# A nanobody against DsrE, replacement by replacement

The target was the sulfur reduction protein DsrE from Arenibacter.

Target sequence: MKTTFLRTSILILTFILGGTINAQEKKTNHYAVMTTKIQQLKPITLASASLLEEDGDLFGSFETIIYGKEVTSLTDKKLMEPYLKMAKEAKVTLVVCKMALNKFQVSEKDIPKEFKVVPNAFTYYLQLQKKGVMGLSL

Starting nanobody, numbered sequentially rather than by an antibody scheme: EVQLVESGGGQVETGGSLRLSCQASGSVSSIQVLAWFRQRPGKEREFVATIFIVLEYITYGSSVKGRFTISRDNAKSTVYLQMNSLKPEDTAVYYCYARLDDGKSWGQGTQVTVSS

In silico complex, binder last:
Amino acid sequence: MKTTFLRTSILILTFILGGTINAQEKKTNHYAVMTTKIQQLKPITLASASLLEEDGDLFGSFETIIYGKEVTSLTDKKLMEPYLKMAKEAKVTLVVCKMALNKFQVSEKDIPKEFKVVPNAFTYYLQLQKKGVMGLSL
Amino acid sequence: EVQLVESGGGQVETGGSLRLSCQASGSVSSIQVLAWFRQRPGKEREFVATIFIVLEYITYGSSVKGRFTISRDNAKSTVYLQMNSLKPEDTAVYYCYARLDDGKSWGQGTQVTVSS
């Protein structure tokens, strides 16, 4: 008799706590990929498209971080146009390293406005990973 | 603004085929993604197939892969879903979906019923 009441009470409490916890928690997935090569933007963006489909509502964010000498290619609007469109399609945030822009003498005003500029790509990437972002460095 | 109109739903026997069509109109140049979703009785709306326009990338839900084919006629602003080897569990309302530069659009849905 006592054992039956205890089992019933545990089930009710567990169900209520489990239900509320699950209903109130929304874990989303966050991704970041670093690259120095513009040619890699398409396959990276295809990865985001695949994760969008897999995750559904659990998809949180996907950031592609560009650094290195090919930041000079960001000033070529004709080259960049298809990559900007692809990124928008697959919900990719394009990010660029300010230190790389400065090193290769590229002004922020001369690159597409879609780019988020961060002071240091390595620091930013590590900061994202500290927050649980799943990352790849190419 | 984009409007989507589905057609081609109906009743079919197990093992049969149907072809769904979705006509897009309005600001169709703003479409980034075209897709089919479905809602089975008592279930949540679920992903069926997607085309990413500029990427030229197509994906399928695991339960329809190999049986369903999504395609597009860009001249007619139409997306298709060819459904082959249909099963009773494919019975659902099928929805056309478009994601735009600034928003999204759903069709009204078309009923597909697969009889044993």

All structures and binding effects described here were computed, and none was measured.

## CDR2 and the target surface from L46 to E53

The first trial made the replacement T50→R in the binder's CDR2, where threonine had rested against target E53. The replacement was predicted to improve binding over the starting design. Arginine formed a salt bridge with E53, probably because its long, positively charged side chain could reach the carboxylate. This variant became the reference, meaning the best design so far and the basis for the next trial.

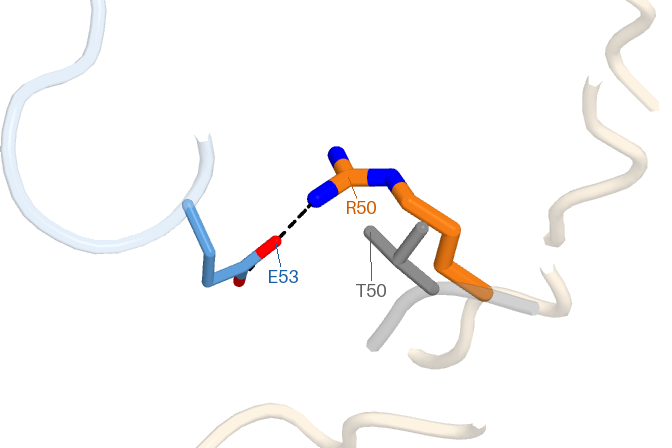
T50→R beside target E53, with the old side chain in gray, the new one in orange and the target residue in blue. Dashes in these pictures mark polar contacts in a single prediction; only those that persist from model to model count as bonds in the text.

Trial 2 tested Y57→I, removing a binder tyrosine that lay against target L46, A49 and S50 and hydrogen-bonded to S50. Compared with the reference, the predicted outcome was a large loss. Isoleucine reached only L46, and binder L55 lost touch with target T45. A shorter, branched side chain apparently could not cover the same surface as the ring, so Y57 stayed.

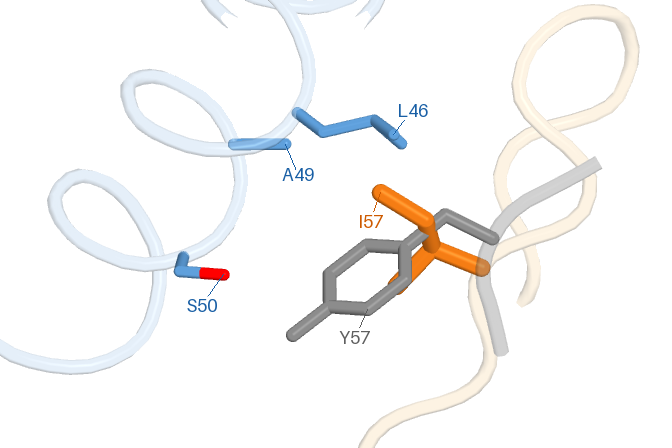
Y57→I with target L46, A49 and S50.

In trial 3, F52→Y added a hydroxyl to a binder ring that touched target A49, L52 and E89. The modelled complex was much tighter than with the reference. Tyrosine kept A49 and E89 but exchanged L52 for E53, to which it hydrogen-bonded. Elsewhere, binder V54 gained contact with target P82, while Y57 lost its hydrogen bond to target S50. The hydroxyl probably helped by giving E53 another polar partner while the ring still provided packing. This design became the reference.

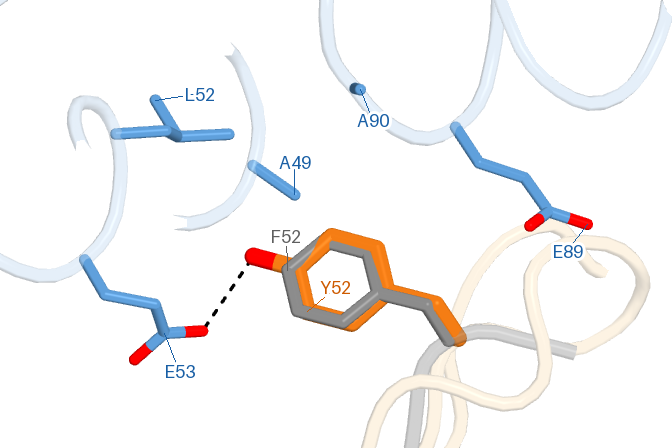
F52→Y with target A49, L52, E53, E89 and A90.

Trial 4 made Y52→H, replacing the ring that now spanned target A49, E53 and E89. Predicted affinity was severely compromised. The variant could not be placed reliably on the target, so its contacts offered no explanation, although histidine may have been too small and polar for this site. Y52 was retained.

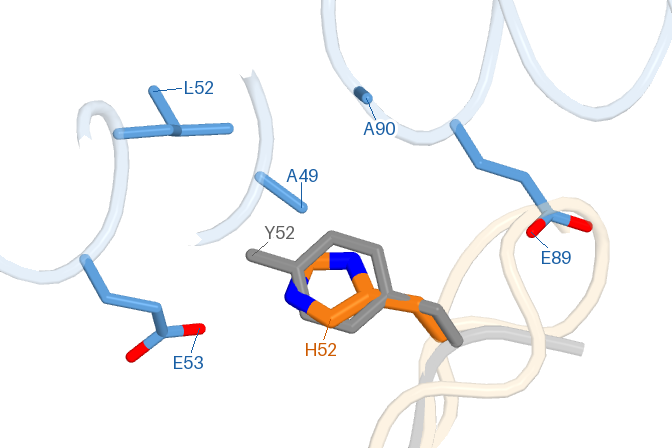
Y52→H, with the variant laid onto the earlier design's pose, near target A49, L52, E53, E89 and A90.

## CDR1 near K85 and E89, and CDR2 near E53

Trial 5 introduced Q32→N in CDR1, shortening a glutamine that touched target K88 and E89. The variant was expected to bind about as well as the reference. Asparagine kept only E89, while binder D101 gained a salt bridge to K88. These changes may have offset each other, and the replacement was not carried forward.

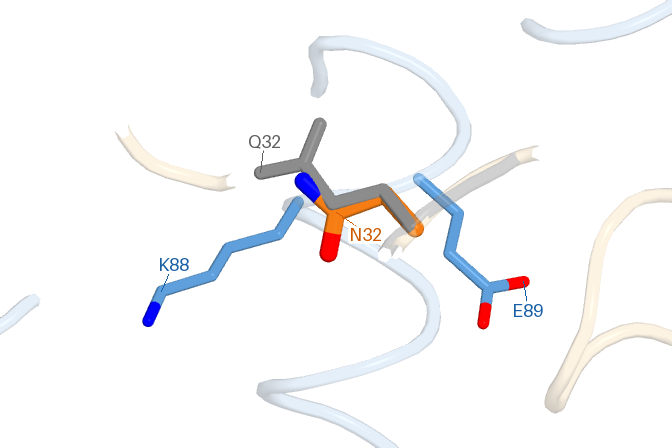
Q32→N with target K88 and E89.

Trial 6 combined Q32→L with T59→V. Binder Q32 had touched target K88 and E89, and T59 had packed against and hydrogen-bonded to target E53. Together, the replacements improved predicted binding. Leucine added target K85 to the contacts at position 32, valine stayed against E53 without the hydrogen bond, and binder S29 gained a backbone hydrogen bond to K85. Lysine and glutamate have hydrocarbon stems beneath their charged tips, which may explain why leucine suited such a charged patch. Neither replacement was tested alone, so neither could take the credit. Both entered the reference.

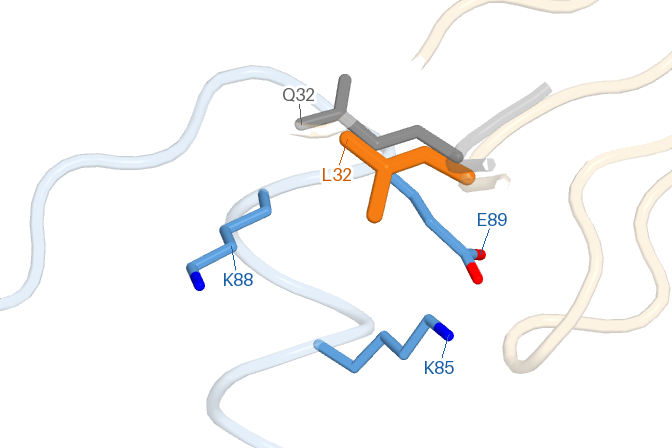
Q32→L with target K85, K88 and E89.

Trial 7 made Y52→F, removing the hydroxyl through which the binder tyrosine bonded to target E53. Against the reference, the computed result was a loss. Phenylalanine again touched target A49, L52 and E89, and the backbone bond from binder S29 to target K85 disappeared. This agreed with trial 3 in suggesting that the hydroxyl mattered, and tyrosine stayed.

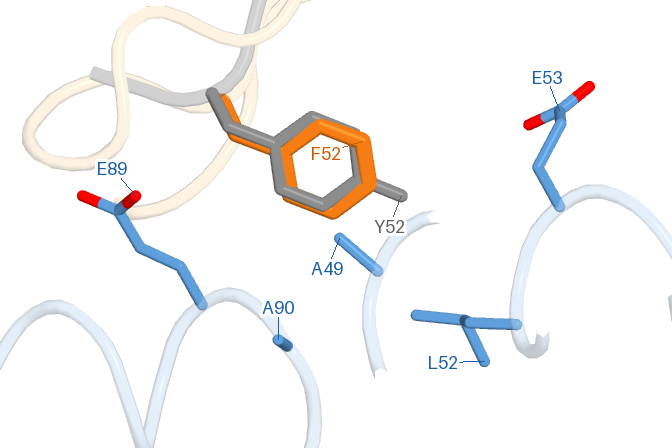
Y52→F with target A49, L52, E53, E89 and A90.

Trial 8 tested S29→I at the CDR1 position whose backbone bonded to target K85. The modelled complex was about as tight as with the reference. Isoleucine preserved the bond, presumably because a main-chain interaction asks little of the side chain. The reference kept S29.

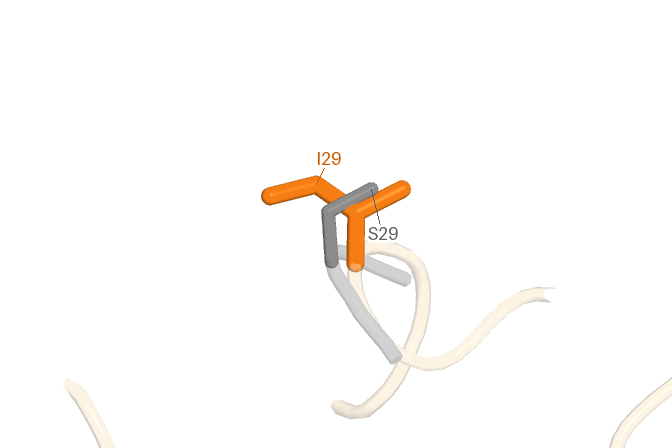
S29→I, with no target residue close enough to be drawn.

## CDR2 between target L46 and E89

In trial 9, L55→A trimmed a binder leucine that nestled against target T45, L46 and M86 and made a backbone hydrogen bond to E89. Predicted affinity fell sharply. No dependable bound arrangement emerged, so new contacts could not be assigned. Alanine's methyl group plausibly left this largely hydrophobic patch unfilled. L55 stayed.

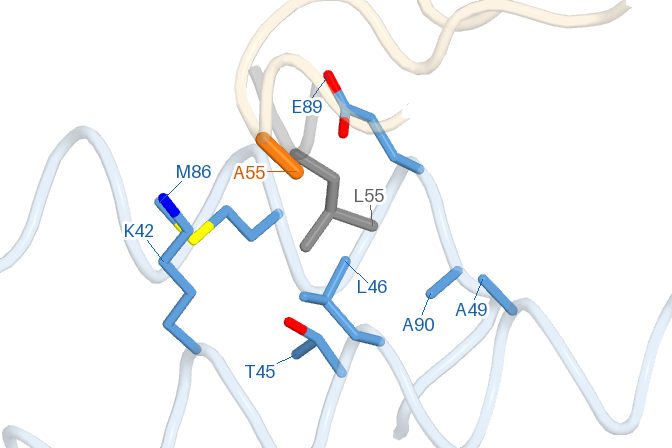
L55→A with target K42, T45, L46, A49, M86, E89 and A90.

Trial 10 made Y57→S, replacing the binder ring that covered target L46, A49 and S50. The variant was expected to fall far short of the reference in binding. Serine only grazed L46. Neither a small hydroxyl-bearing residue nor the hydrophobic isoleucine had substituted for tyrosine, which suggested that the ring's reach and breadth were what counted. Y57 was kept.

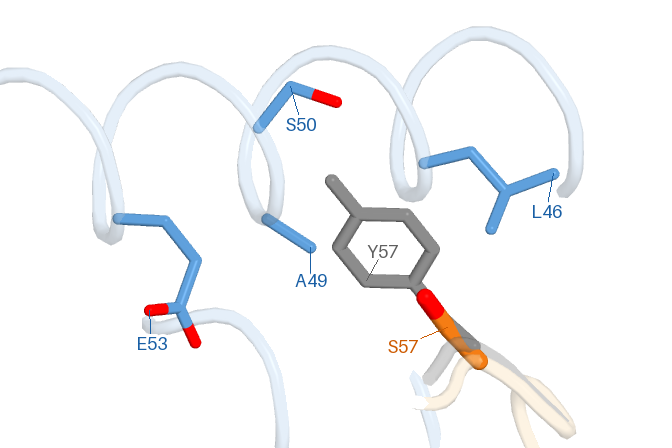
Y57→S with target L46, A49, S50 and E53.

Trial 11 paired I53→L with L55→M. Both original binder residues bonded to target E89 through their backbones, and L55 also touched target T45, L46 and M86. The pair weakened predicted binding and was not kept. Both backbone bonds survived, methionine extended its packing to target A49, E89 and A90, and binder Y57 regained its hydrogen bond to target S50. The contacts therefore did not explain the loss. Ordering a flexible methionine might have carried a cost, but I53→L could also have been responsible.

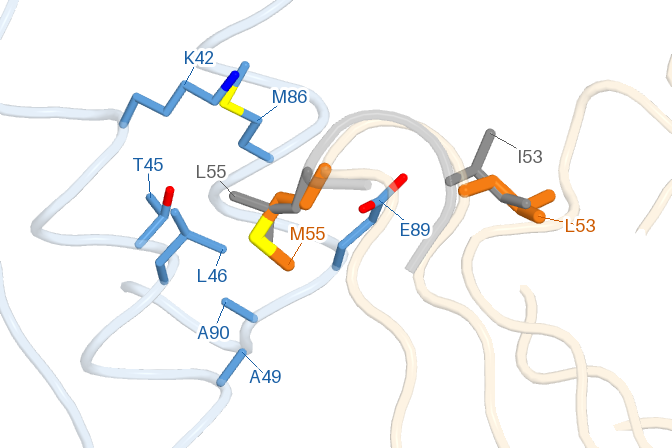
L55→M and I53→L with target K42, T45, L46, A49, M86, E89 and A90.

## The binder's partners for E53 and E89

Trial 12 tested Y52→T, putting a short side chain in place of the ring that touched target A49, E53 and E89. Relative to the reference, the prediction was a large loss. Threonine touched and hydrogen-bonded to E89 alone. Binder R50 lost its packing and salt bridge with E53, while binder Y57 left target L46 and bonded to E53. The ring at position 52 thus seemed to help hold its neighbours in place, and it was retained.

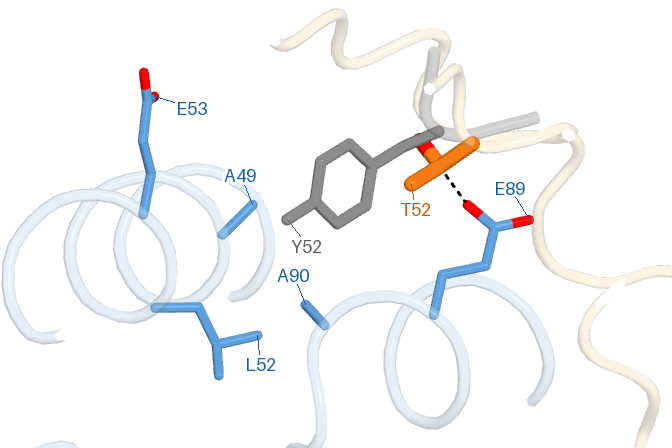
Y52→T with target A49, L52, E53, E89 and A90.

Trial 13 made L32→R where the binder leucine lay along target K85, K88 and E89. The modelled complex was much looser than with the reference. Arginine touched only E89. Binder S29 lost its bond to K85, and R50 and Y52 lost their salt bridge and hydrogen bond to target E53, which paired with binder R99 instead. Repulsion from the nearby target lysines may have shifted the whole binder. L32 stayed.

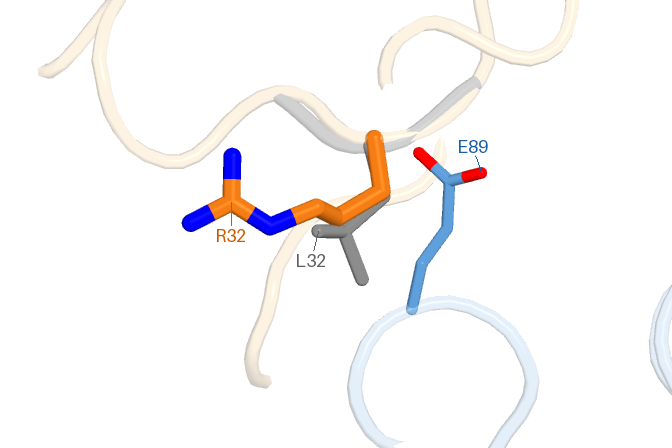
L32→R near target E89, with the old binder laid onto the new pose.

In trial 14, R50→T restored the starting residue in place of the arginine that formed a salt bridge with target E53. Computed affinity was heavily compromised. Threonine scarcely reached E53, supporting the inference from trial 1 that length and positive charge suited this position. The reference kept R50.

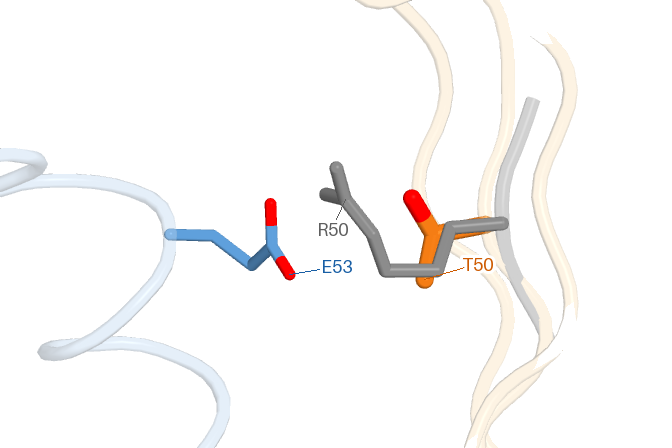
R50→T beside target E53.

## The target surface around K85 and M86

Trial 15 introduced L55→S at the binder leucine that contacted target T45, L46 and M86. The variant was expected to bind far more weakly than the reference. Serine kept the backbone bond to target E89 and added another hydrogen bond to it, and binder R99 gained one to the backbone of target K88. The leucine's packing was gone, however, and the added polar bonds apparently could not repay that loss. L55 was retained.

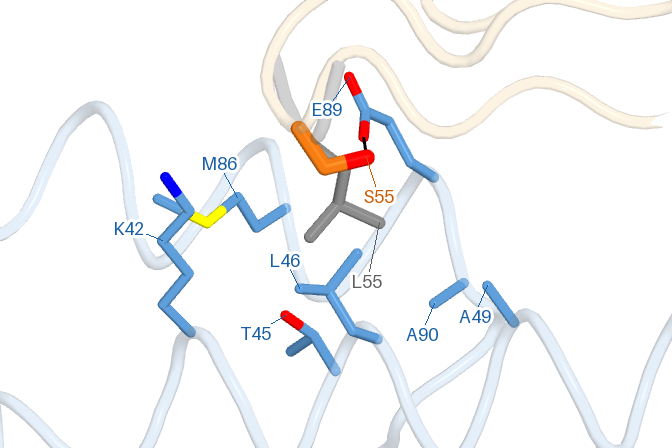
L55→S with target K42, T45, L46, A49, M86, E89 and A90.

Trial 16 combined S29→L with V54→I. Binder S29 had made a backbone bond to target K85, while V54 had touched target P82, K85, M86 and E89 and made a backbone bond to E89. The pair had essentially no effect on predicted binding. Isoleucine reproduced valine's contacts, whereas L29 lost its bond and only brushed K85. Both replacements may have been tolerated, or their effects may have cancelled. Neither was carried forward.

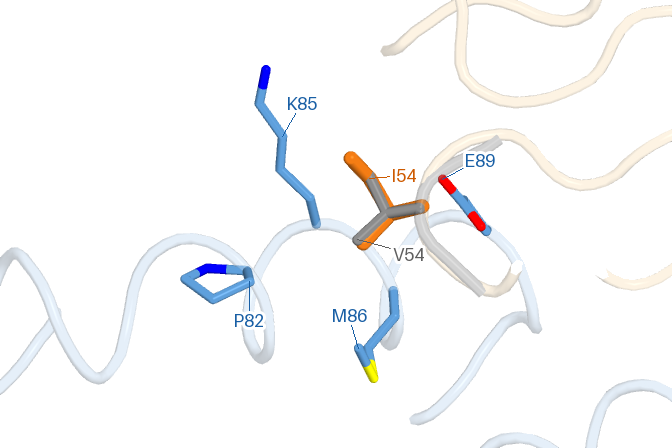
V54→I with target P82, K85, M86 and E89.

## The interface as a whole

The best design overall came from trial 6. It carried Q32→L, T50→R, F52→Y and T59→V, and was predicted to bind far better than the starting nanobody, with a confidently modelled interface.

Final sequence: EVQLVESGGGQVETGGSLRLSCQASGSVSSILVLAWFRQRPGKEREFVARIYIVLEYIVYGSSVKGRFTISRDNAKSTVYLQMNSLKPEDTAVYYCYARLDDGKSWGQGTQVTVSS

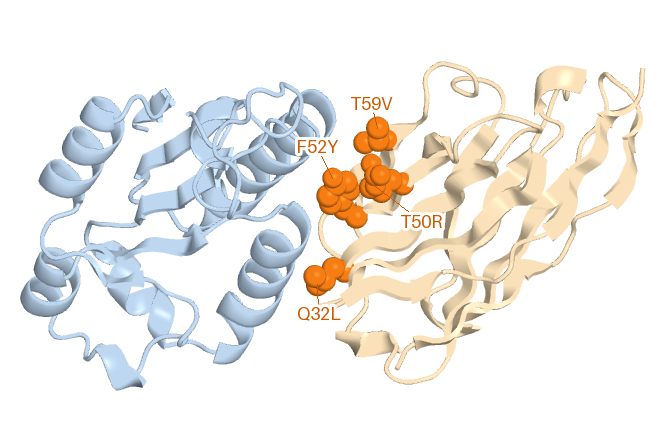
The whole final complex, with the target in pale blue, the binder in pale orange and the side chains that differ from the start as orange spheres.

The predictions favored a binder whose CDR2 combined specific polar bonds with broad packing. Target E53 was best served by a long, positive arginine at binder position 50 and a tyrosine at 52, where both ring and hydroxyl appeared to count. Leucine at 55 and tyrosine at 57 covered the surface around target L46, while the backbone of binder residues 53 to 55 bonded to target E89. Leucine at 32 and valine at 59 were favored as a pair. Position 29 seemed permissive, and isoleucine at 54 was tolerated alongside leucine at 29.

The predictions disfavored smaller side chains at binder positions 50, 52, 55 and 57, the pairing of I53→L with L55→M, and arginine at 32 beside the target's lysines. Extra contacts alone did not ensure better predicted binding, especially when they came at the expense of the bonds to E53 or the packing around L46 and M86.